Biochemist: The target is a protein-tyrosine-phosphatase from Hortaea werneckii: MIREDDEPNVNLLQHFERTNDFIEEGLRGGKEGGGGVFVHCAMGKSRSATVCCAYLMWKYNLPPQEALRWVCEGRAVCSPNPGFMEQLGVWRRILDAEDHSSKEGIYRDWEANRFKGEYWEWEKKREKRAKL

The starting minibinder is: GSSLIYLYDPEGGPLFMMDKEDLKSSETFAEKLSSVQLKNLSPEQIERVKKLAEEFKNDPEKFKEFIKRSKILVIQ

Modelled complex:
């Protein structure tokens, strides 16, 4: 169990290696006569979707938007909150880094400097980025 | 209501993403597996997925057993 609220300021990124390992192990057990893996949160729209995206990004080497498109094919209402979308971007950078030291640096730099604010401030950030 | 995403990888094929409607019966599950939009699969792999779908459709107790063995990741 992972204890985290569906809030943009919540750090899910710290858990992605653990959740990926859990999902991968569960799917491997399915090949040996077990089933699949349930990923559950209260609404099934944000936290569970984010975790599934992080898995797909690692497993299939996908950008965040492609991983989310795939998750939405299974459950169309899925929409990670804007903080989680930022974290998926950071996760892509971590995955693309060549060695453990670089991955650790990316995470620590993000963690130390990450934006924390009200939801309306997150939406304002998203609108600016969508404009490019 | 329970809000979940179900992940299933029948054998190195593309990961299937399902909701509770897909898990309603062995037949709905088999229909999801028989969906032929499987990227980067060989004809051999597609045939194995179709055979698996037929097995669950023909043996609902086998389907119930594999669902019972599924792992659960909870974010709360």
């Amino acid at each position: 169990m992972i204890r985290e609220d569906d809030e943009p300021n919540v750090n899910l990124l710290q858990h992605f290696e653990r959740t990926n390992d859990f999902i991968e192990e569960g799917l491997r057990g399915g090949k040996e006569g077990g089933g699949g893996v349930f990923v559950h949160c209260a609404m099934g729209k944000s936290r569970s979707a984010t975790v599934c995206c992080a898995y797909l990004m690692w497993k299939y080497n996908l950008p965040p938007q492609e991983a989310l498109r795939w998750v939405c094919e299974g459950r169309a209402v899925c929409s990670p909150n804007p903080g989680f979308m930022e974290q998926l971007g950071v996760w892509r950078r971590i995955l693309d880094a060549e060695d453990h030291s670089s991955k650790e640096g990316i995470y620590r730099d993000w963690e130390a400097n990450r934006f924390k604010g009200e939801y309306w401030e997150w939406e304002k950030k998203r609108e600016k980025r969508a404009k490019l | 209501g329970s809000s979940l995403i179900y992940l299933y990888d029948p054998e190195g094929g593309p990961l299937f993403m399902m909701d509770k409607e897909d898990l309603k019966s062995s037949e709905t599950f088999a229909e999801k597996l028989s969906s032929v939009q499987l990227k980067n699969l060989s004809p051999e792999q597609i045939e194995r997925v179709k055979k698996l779908a037929e097995e669950f459709k023909n043996d609902p107790e086998k389907f119930k057993e594999f669902i019972k063995r599924s792992k659960i990741l909870v974010i709360q």

Structural biologist: All structures and outcomes here are computed predictions, untested by experiment.

Biochemist: Is L7I/E11R/Q76M worth making in the binder?

Structural biologist: Probably not; binding is predicted to fall. Leu7, in the binder's first strand, nestles against the target's Ile23 and Cys52 and pairs backbones with Val37. Ile7 only grazes Val37. Arg11's new backbone hydrogen bond to target Tyr60 and Met76's contact with target Met1 apparently cannot compensate.

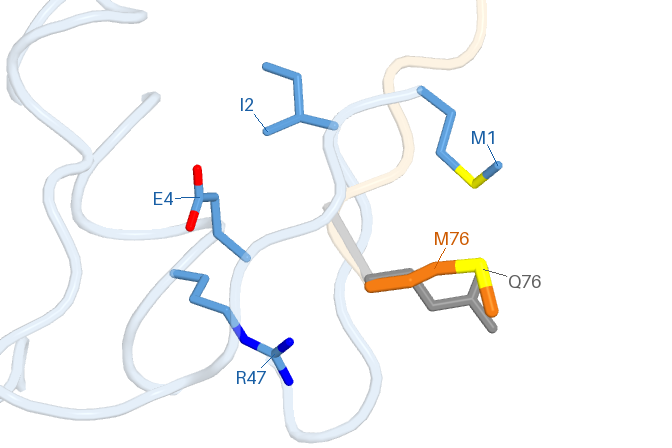
Q76M near target Met1, Ile2 and Glu4, with the old side chain gray, the new orange and target residues blue. Dashes in these pictures mark polar contacts in a single prediction; the text follows the consensus of the predictions, so the two can differ.

Biochemist: Does L23I improve complementarity with the target?

Structural biologist: Yes, predicted binding improves, and this mutant becomes the template. Both side chains rest against target Phe38 from the binder's first helix. Binder Ser3 gains backbone pairing with target Cys41, and binder Asp9 reaches target Leu27, so the benefit may be indirect.

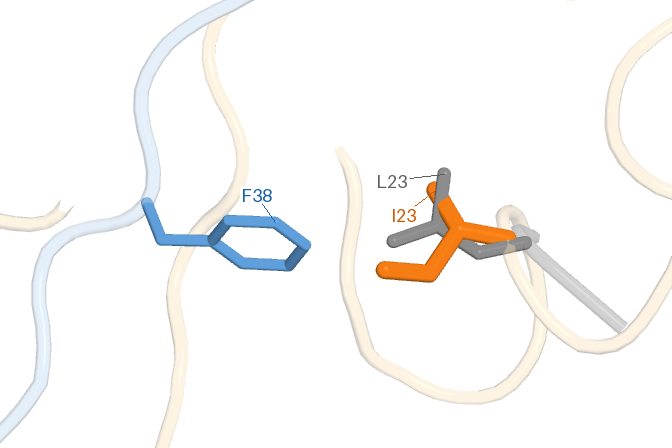
L23I beside target Phe38.

Biochemist: Does I5L/L15Y/R69Q push affinity up or down?

Structural biologist: Sharply down, in the prediction. Leu5 keeps Ile5's contacts, including target Ala49 and Cys52, and adds Val71 and Arg75. However, Tyr15 loses touch with target Tyr55, and Gln69 lacks arginine's hydrogen bond to target Gly33. No single edit can be blamed.

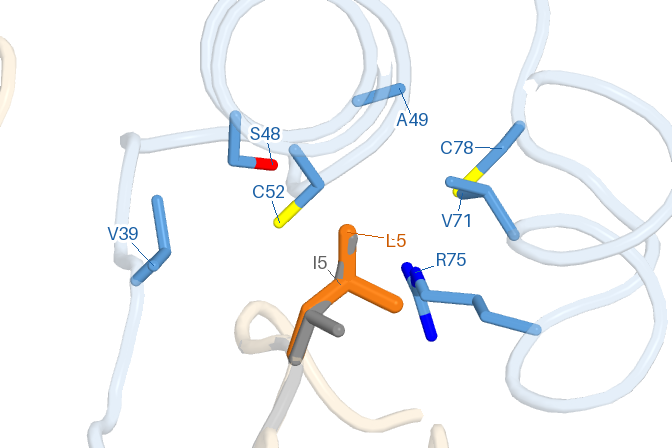
I5L among target Val39, Ala49, Cys52 and Cys78.

Biochemist: Explain what M17R/I72W/Q76L does to binding.

Structural biologist: It severely impairs predicted binding. Met17, in the binder's second strand, lies against target Trp70 and Val71. Arg17 leaves that greasy patch and approaches target Arg75, where like charges may repel. Trp72 and Leu76 retain their predecessors' contacts.

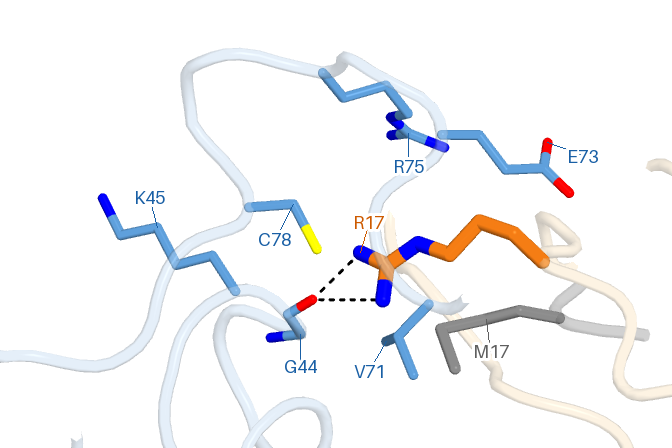
M17R near target Gly44, Arg75 and Cys78, with the old binder superposed on the new pose.

Biochemist: Does M17Q undermine what the template does well?

Structural biologist: Yes, the predicted loss is large. Glutamine abandons target Trp70 and Val71 and merely brushes Arg75 and Cys78. A polar amide seems a poor substitute for methionine on that surface.

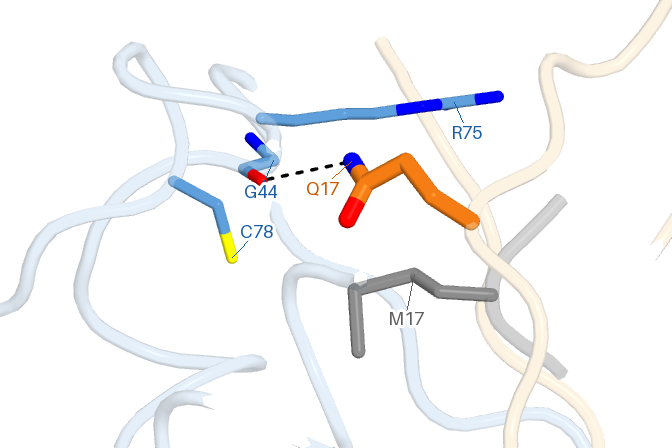
M17Q near target Arg75 and Cys78, with the old binder superposed on the new pose.

Biochemist: Would Y6L/M17I/I23D be worthwhile?

Structural biologist: Probably not; a steep drop in binding is predicted. Ile17 preserves the hydrophobic contacts and adds target Leu56. But Leu6 loses tyrosine's contact with target Val37 and hydrogen bond to Gly36, while Asp23 leaves target Phe38. Stripping cover from this target strand is a plausible cause.

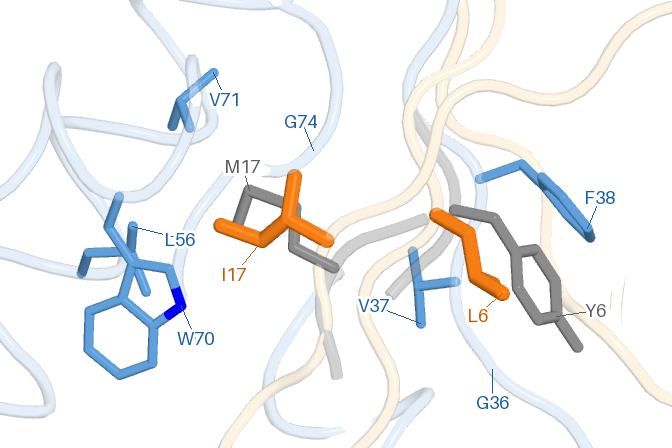
M17I and Y6L with target Gly36, Phe38, Leu56, Trp70 and Val71.

Biochemist: Does Y8F make for a better fit?

Structural biologist: No, modelled binding is much worse. Either ring only skims target Leu27 and Gly35, so direct contacts don't explain it. The neighbouring binder Tyr6 loses its hold on target Gly36 and Val37, suggesting a disturbed strand.

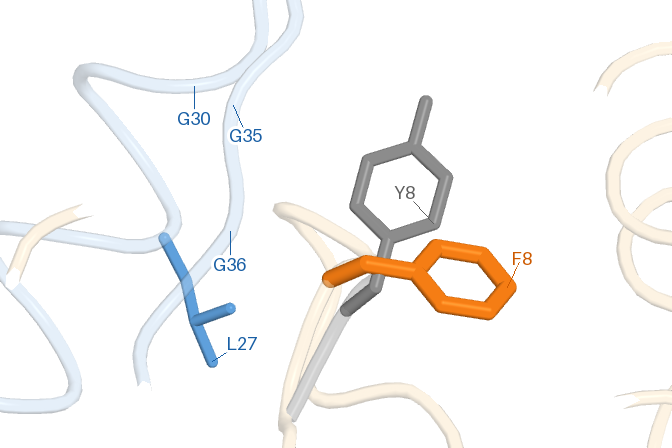
Y8F near target Leu27 and Gly35.

Biochemist: Which way does L7M/G12T/L73I move affinity?

Structural biologist: Far down, by prediction. Met7 gives up leucine's contacts with target Ile23 and Cys52 and its pairing with Val37, which makes it my suspect. Thr12 stays peripheral, and Ile73, in the binder's third strand, still meets target Thr19, Phe22 and Ile23 while adding Val39.

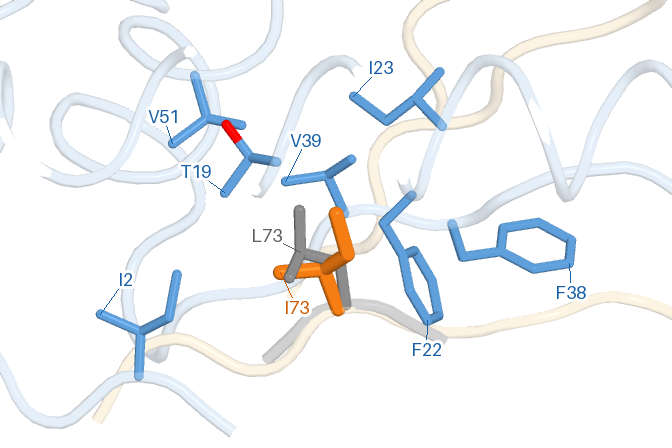
L73I among target Thr19, Phe22, Ile23 and Val39.

Biochemist: What does S3A/L4V/I5D do?

Structural biologist: It greatly weakens predicted binding. Ala3 loses backbone pairing with target Cys41, and Val4 slips off target Phe38. Asp5 forms a salt bridge with target Arg75, but forfeits isoleucine's pairing with Val39 and its seat by Ala49 and Cys52. That largely nonpolar site probably disfavors a charge.

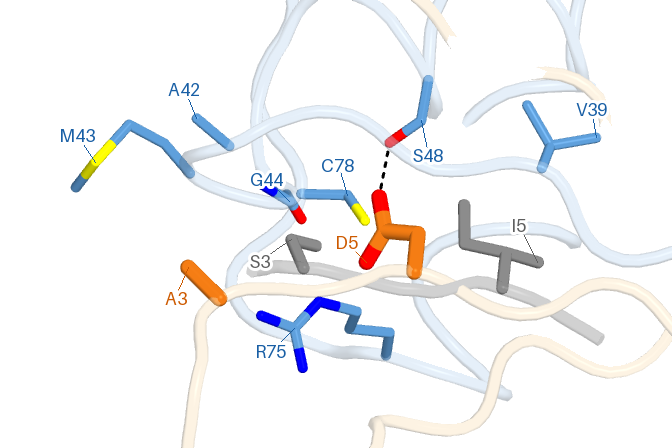
I5D and S3A near target Val39, Ala42, Ser48 and Arg75.

Biochemist: Does Y6F/K39R/R69K compromise the template?

Structural biologist: No, it builds on it, with better predicted binding, and becomes the new template. Phe6 still covers target Gly36, Val37 and Phe38 without tyrosine's hydrogen bond. Arg39 reaches target Trp70, where lysine had no steady contact. Lys69 stays by target Gly34 but drops the bond to Gly33. The credit belongs to the set.

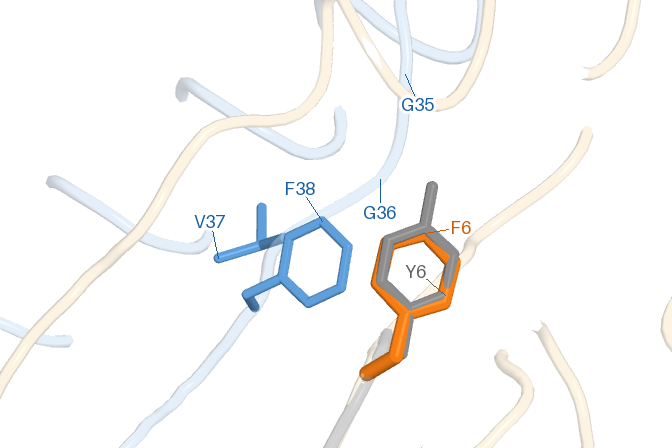
Y6F against target Gly36, Val37 and Phe38.

Biochemist: Is Y8F/D9F/P10E worth trying?

Structural biologist: Probably not; predicted binding falls a long way. The pose shifts, with Phe8 taking Leu7's place by target Val39 and Cys52, and Phe6 pairing with Val39, normally Ile5's partner. The strand appears to slip out of register. Phe9 loses aspartate's salt bridge to target Lys31, and Glu10 hardly engages.

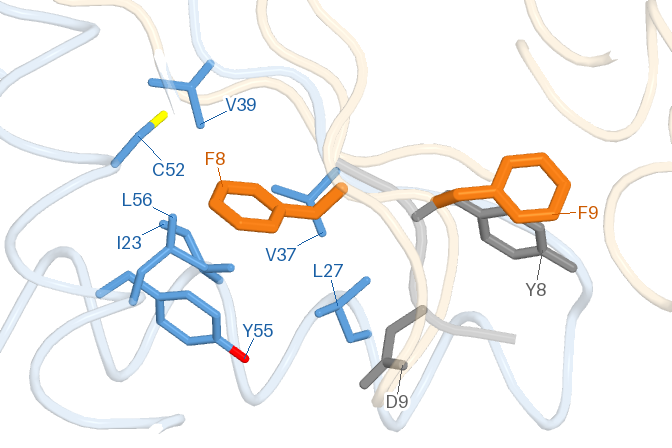
Y8F and D9F with target Ile23, Leu27, Val39, Cys52 and Tyr55.

Biochemist: Does L7F improve complementarity?

Structural biologist: No, computed binding worsens greatly. The ring keeps leucine's contacts and adds target Ile23, Leu27 and Tyr55, yet binder Ser2 and Ser3 lose hydrogen bonds to target Arg75 and His40. Perhaps accommodating it displaces the strand's start. Touching more residues need not help.

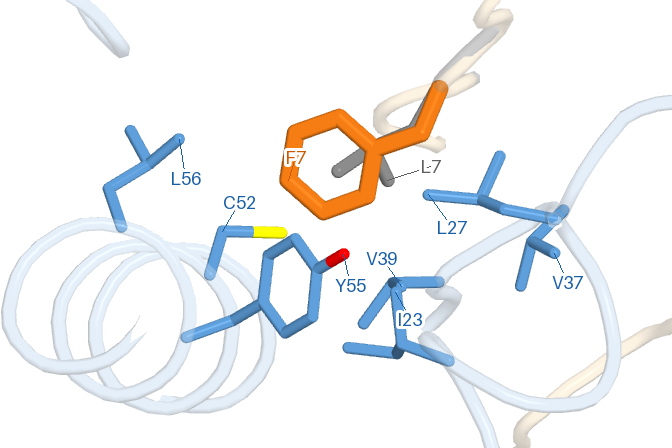
L7F among target Ile23, Leu27, Val39, Cys52 and Tyr55.

Biochemist: And I72H: affinity up or down?

Structural biologist: Neither, the prediction suggests, so the template stays. Histidine keeps isoleucine's contact with target Phe38 and adds a hydrogen bond to His40. Binder Ser3 loses its own bond to that histidine, possibly cancelling the gain.

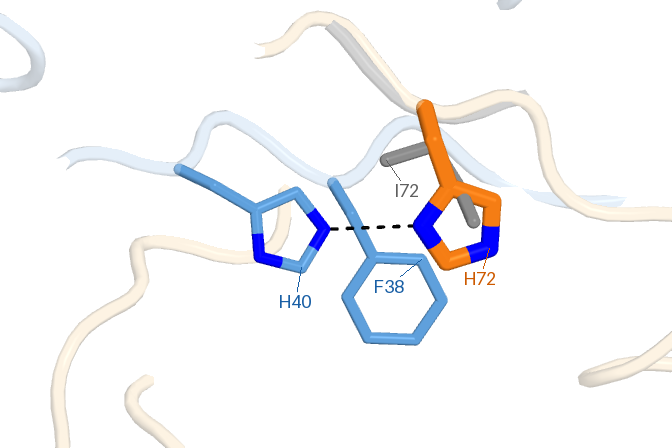
I72H beside target Phe38 and His40.

Biochemist: Explain the effect of M17Q on the current template.

Structural biologist: It impairs predicted binding, though less drastically than before. Methionine here contacts target Leu56 and Val71. Glutamine instead hydrogen-bonds to Val71's backbone and touches Cys78, which apparently doesn't repay the lost hydrophobic contact.

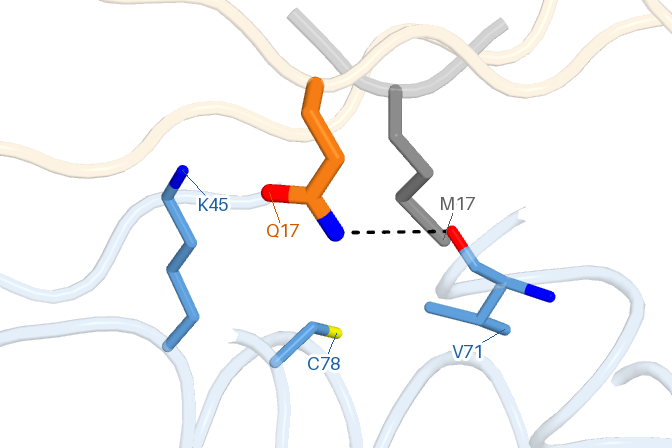
M17Q near target Val71 and Cys78, with the old binder superposed on the new pose.

Biochemist: Does D9F undercut the template?

Structural biologist: Yes, heavily, according to the prediction. Asp9, in a binder loop, touches target Leu27 and forms a salt bridge with Lys31. Phenylalanine finds no lasting contact, suggesting that the negative charge matters.

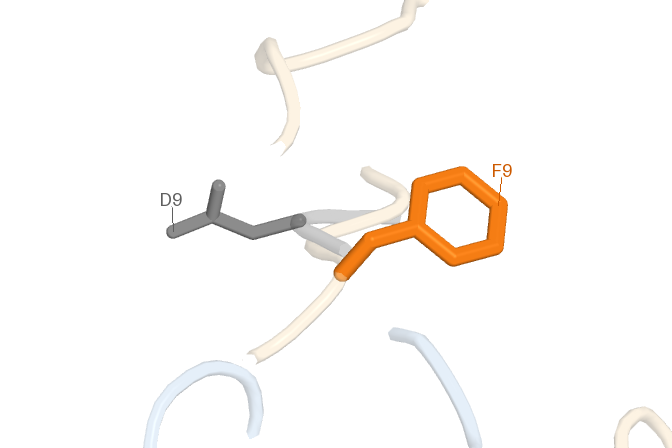
D9F, with the old binder superposed on the new pose and no target residue close enough to draw.

Biochemist: Is there a case for L7F/Y8F/M17Q?

Structural biologist: Probably not; much weaker binding is expected. Phe8 again takes over Leu7's site and its pairing with target Val37, while Phe7 moves to target Phe38, implying another register slip. Gln17 trades hydrophobic contacts for hydrogen bonds to target Val71, Cys72 and Arg75.

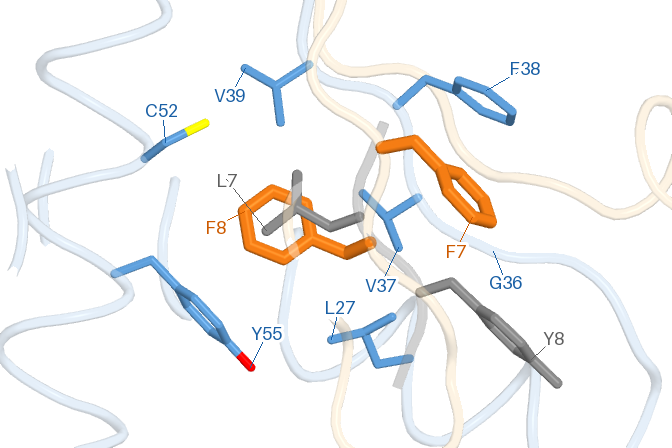
Y8F and L7F with target Val37, Phe38, Val39, Cys52 and Tyr55.

Biochemist: Does F6L fit the target better?

Structural biologist: No, predicted binding deteriorates sharply. Phenylalanine lies across target Gly36, Val37 and Phe38, whereas leucine scarcely reaches the first two and misses Phe38. This stretch seems to need a broad aromatic face.

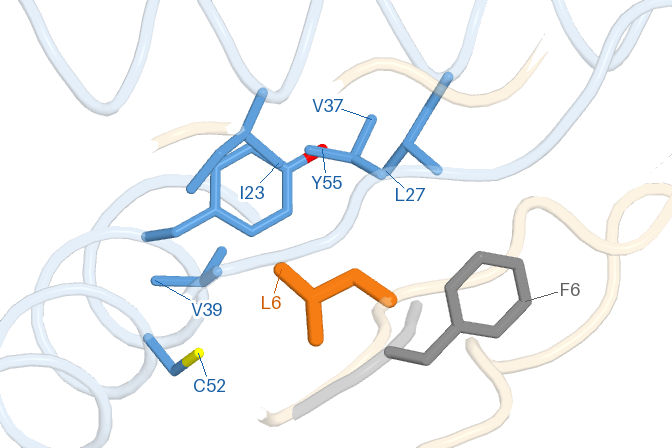
F6L with target Val37, Val39 and Cys52, with the old binder superposed on the new pose.

Biochemist: Does D9E raise or lower affinity?

Structural biologist: Neither, as modelled, and the template stays. Glutamate keeps the salt bridge to target Lys31 and adds another to Lys59, but leaves Leu27. Either acid appears to serve.

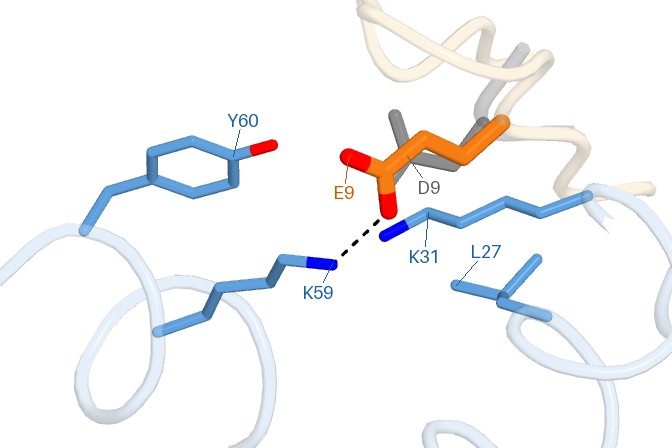
D9E near target Leu27, Lys31 and Lys59.

Biochemist: Which design is best overall?

Structural biologist: The one carrying Y6F/L23I/K39R/R69K, predicted to bind far better than the start, with a confidently modelled interface: GSSLIFLYDPEGGPLFMMDKEDIKSSETFAEKLSSVQLRNLSPEQIERVKKLAEEFKNDPEKFKEFIKKSKILVIQ

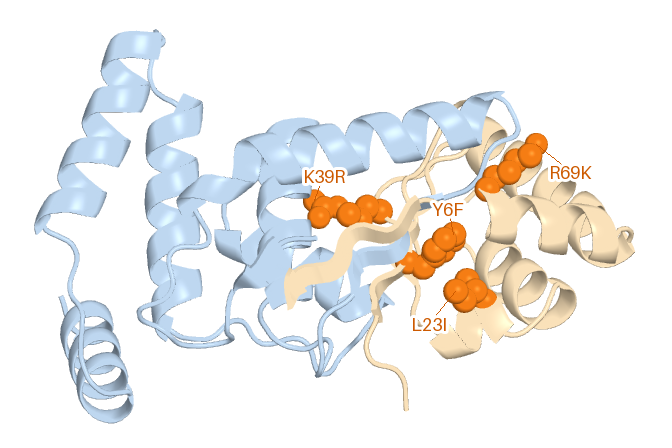
The final complex, with the target pale blue, the binder pale orange and side chains differing from the start as orange spheres.

Biochemist: What does this target want from a binder?

Structural biologist: The predictions favor binder strands pairing with both sides of the target's Val37 to His40 strand. Ile5 and Leu7 hold one side, with aliphatic side chains near target Cys52. Lys71, Leu73 and Ile75 hold the other, and the binder's tail also pairs with target Ile2 and Glu4.

On the binder, they favor an aromatic at position 6 and isoleucine at 23 against target Phe38, methionine at 17 by target Leu56 and Val71, and an acid at 9 facing target Lys31. Tyr8 is best kept despite its slight contact, while position 72 tolerates histidine. Arg39 and Lys69 are supported only in combination with Phe6.

Avoid leucine at 6, phenylalanine at 7, 8 or 9, glutamine at 17, and probably charges at 5, 17 or 23. New contacts do little for predicted binding when the strand pairing or hydrophobic cover is lost.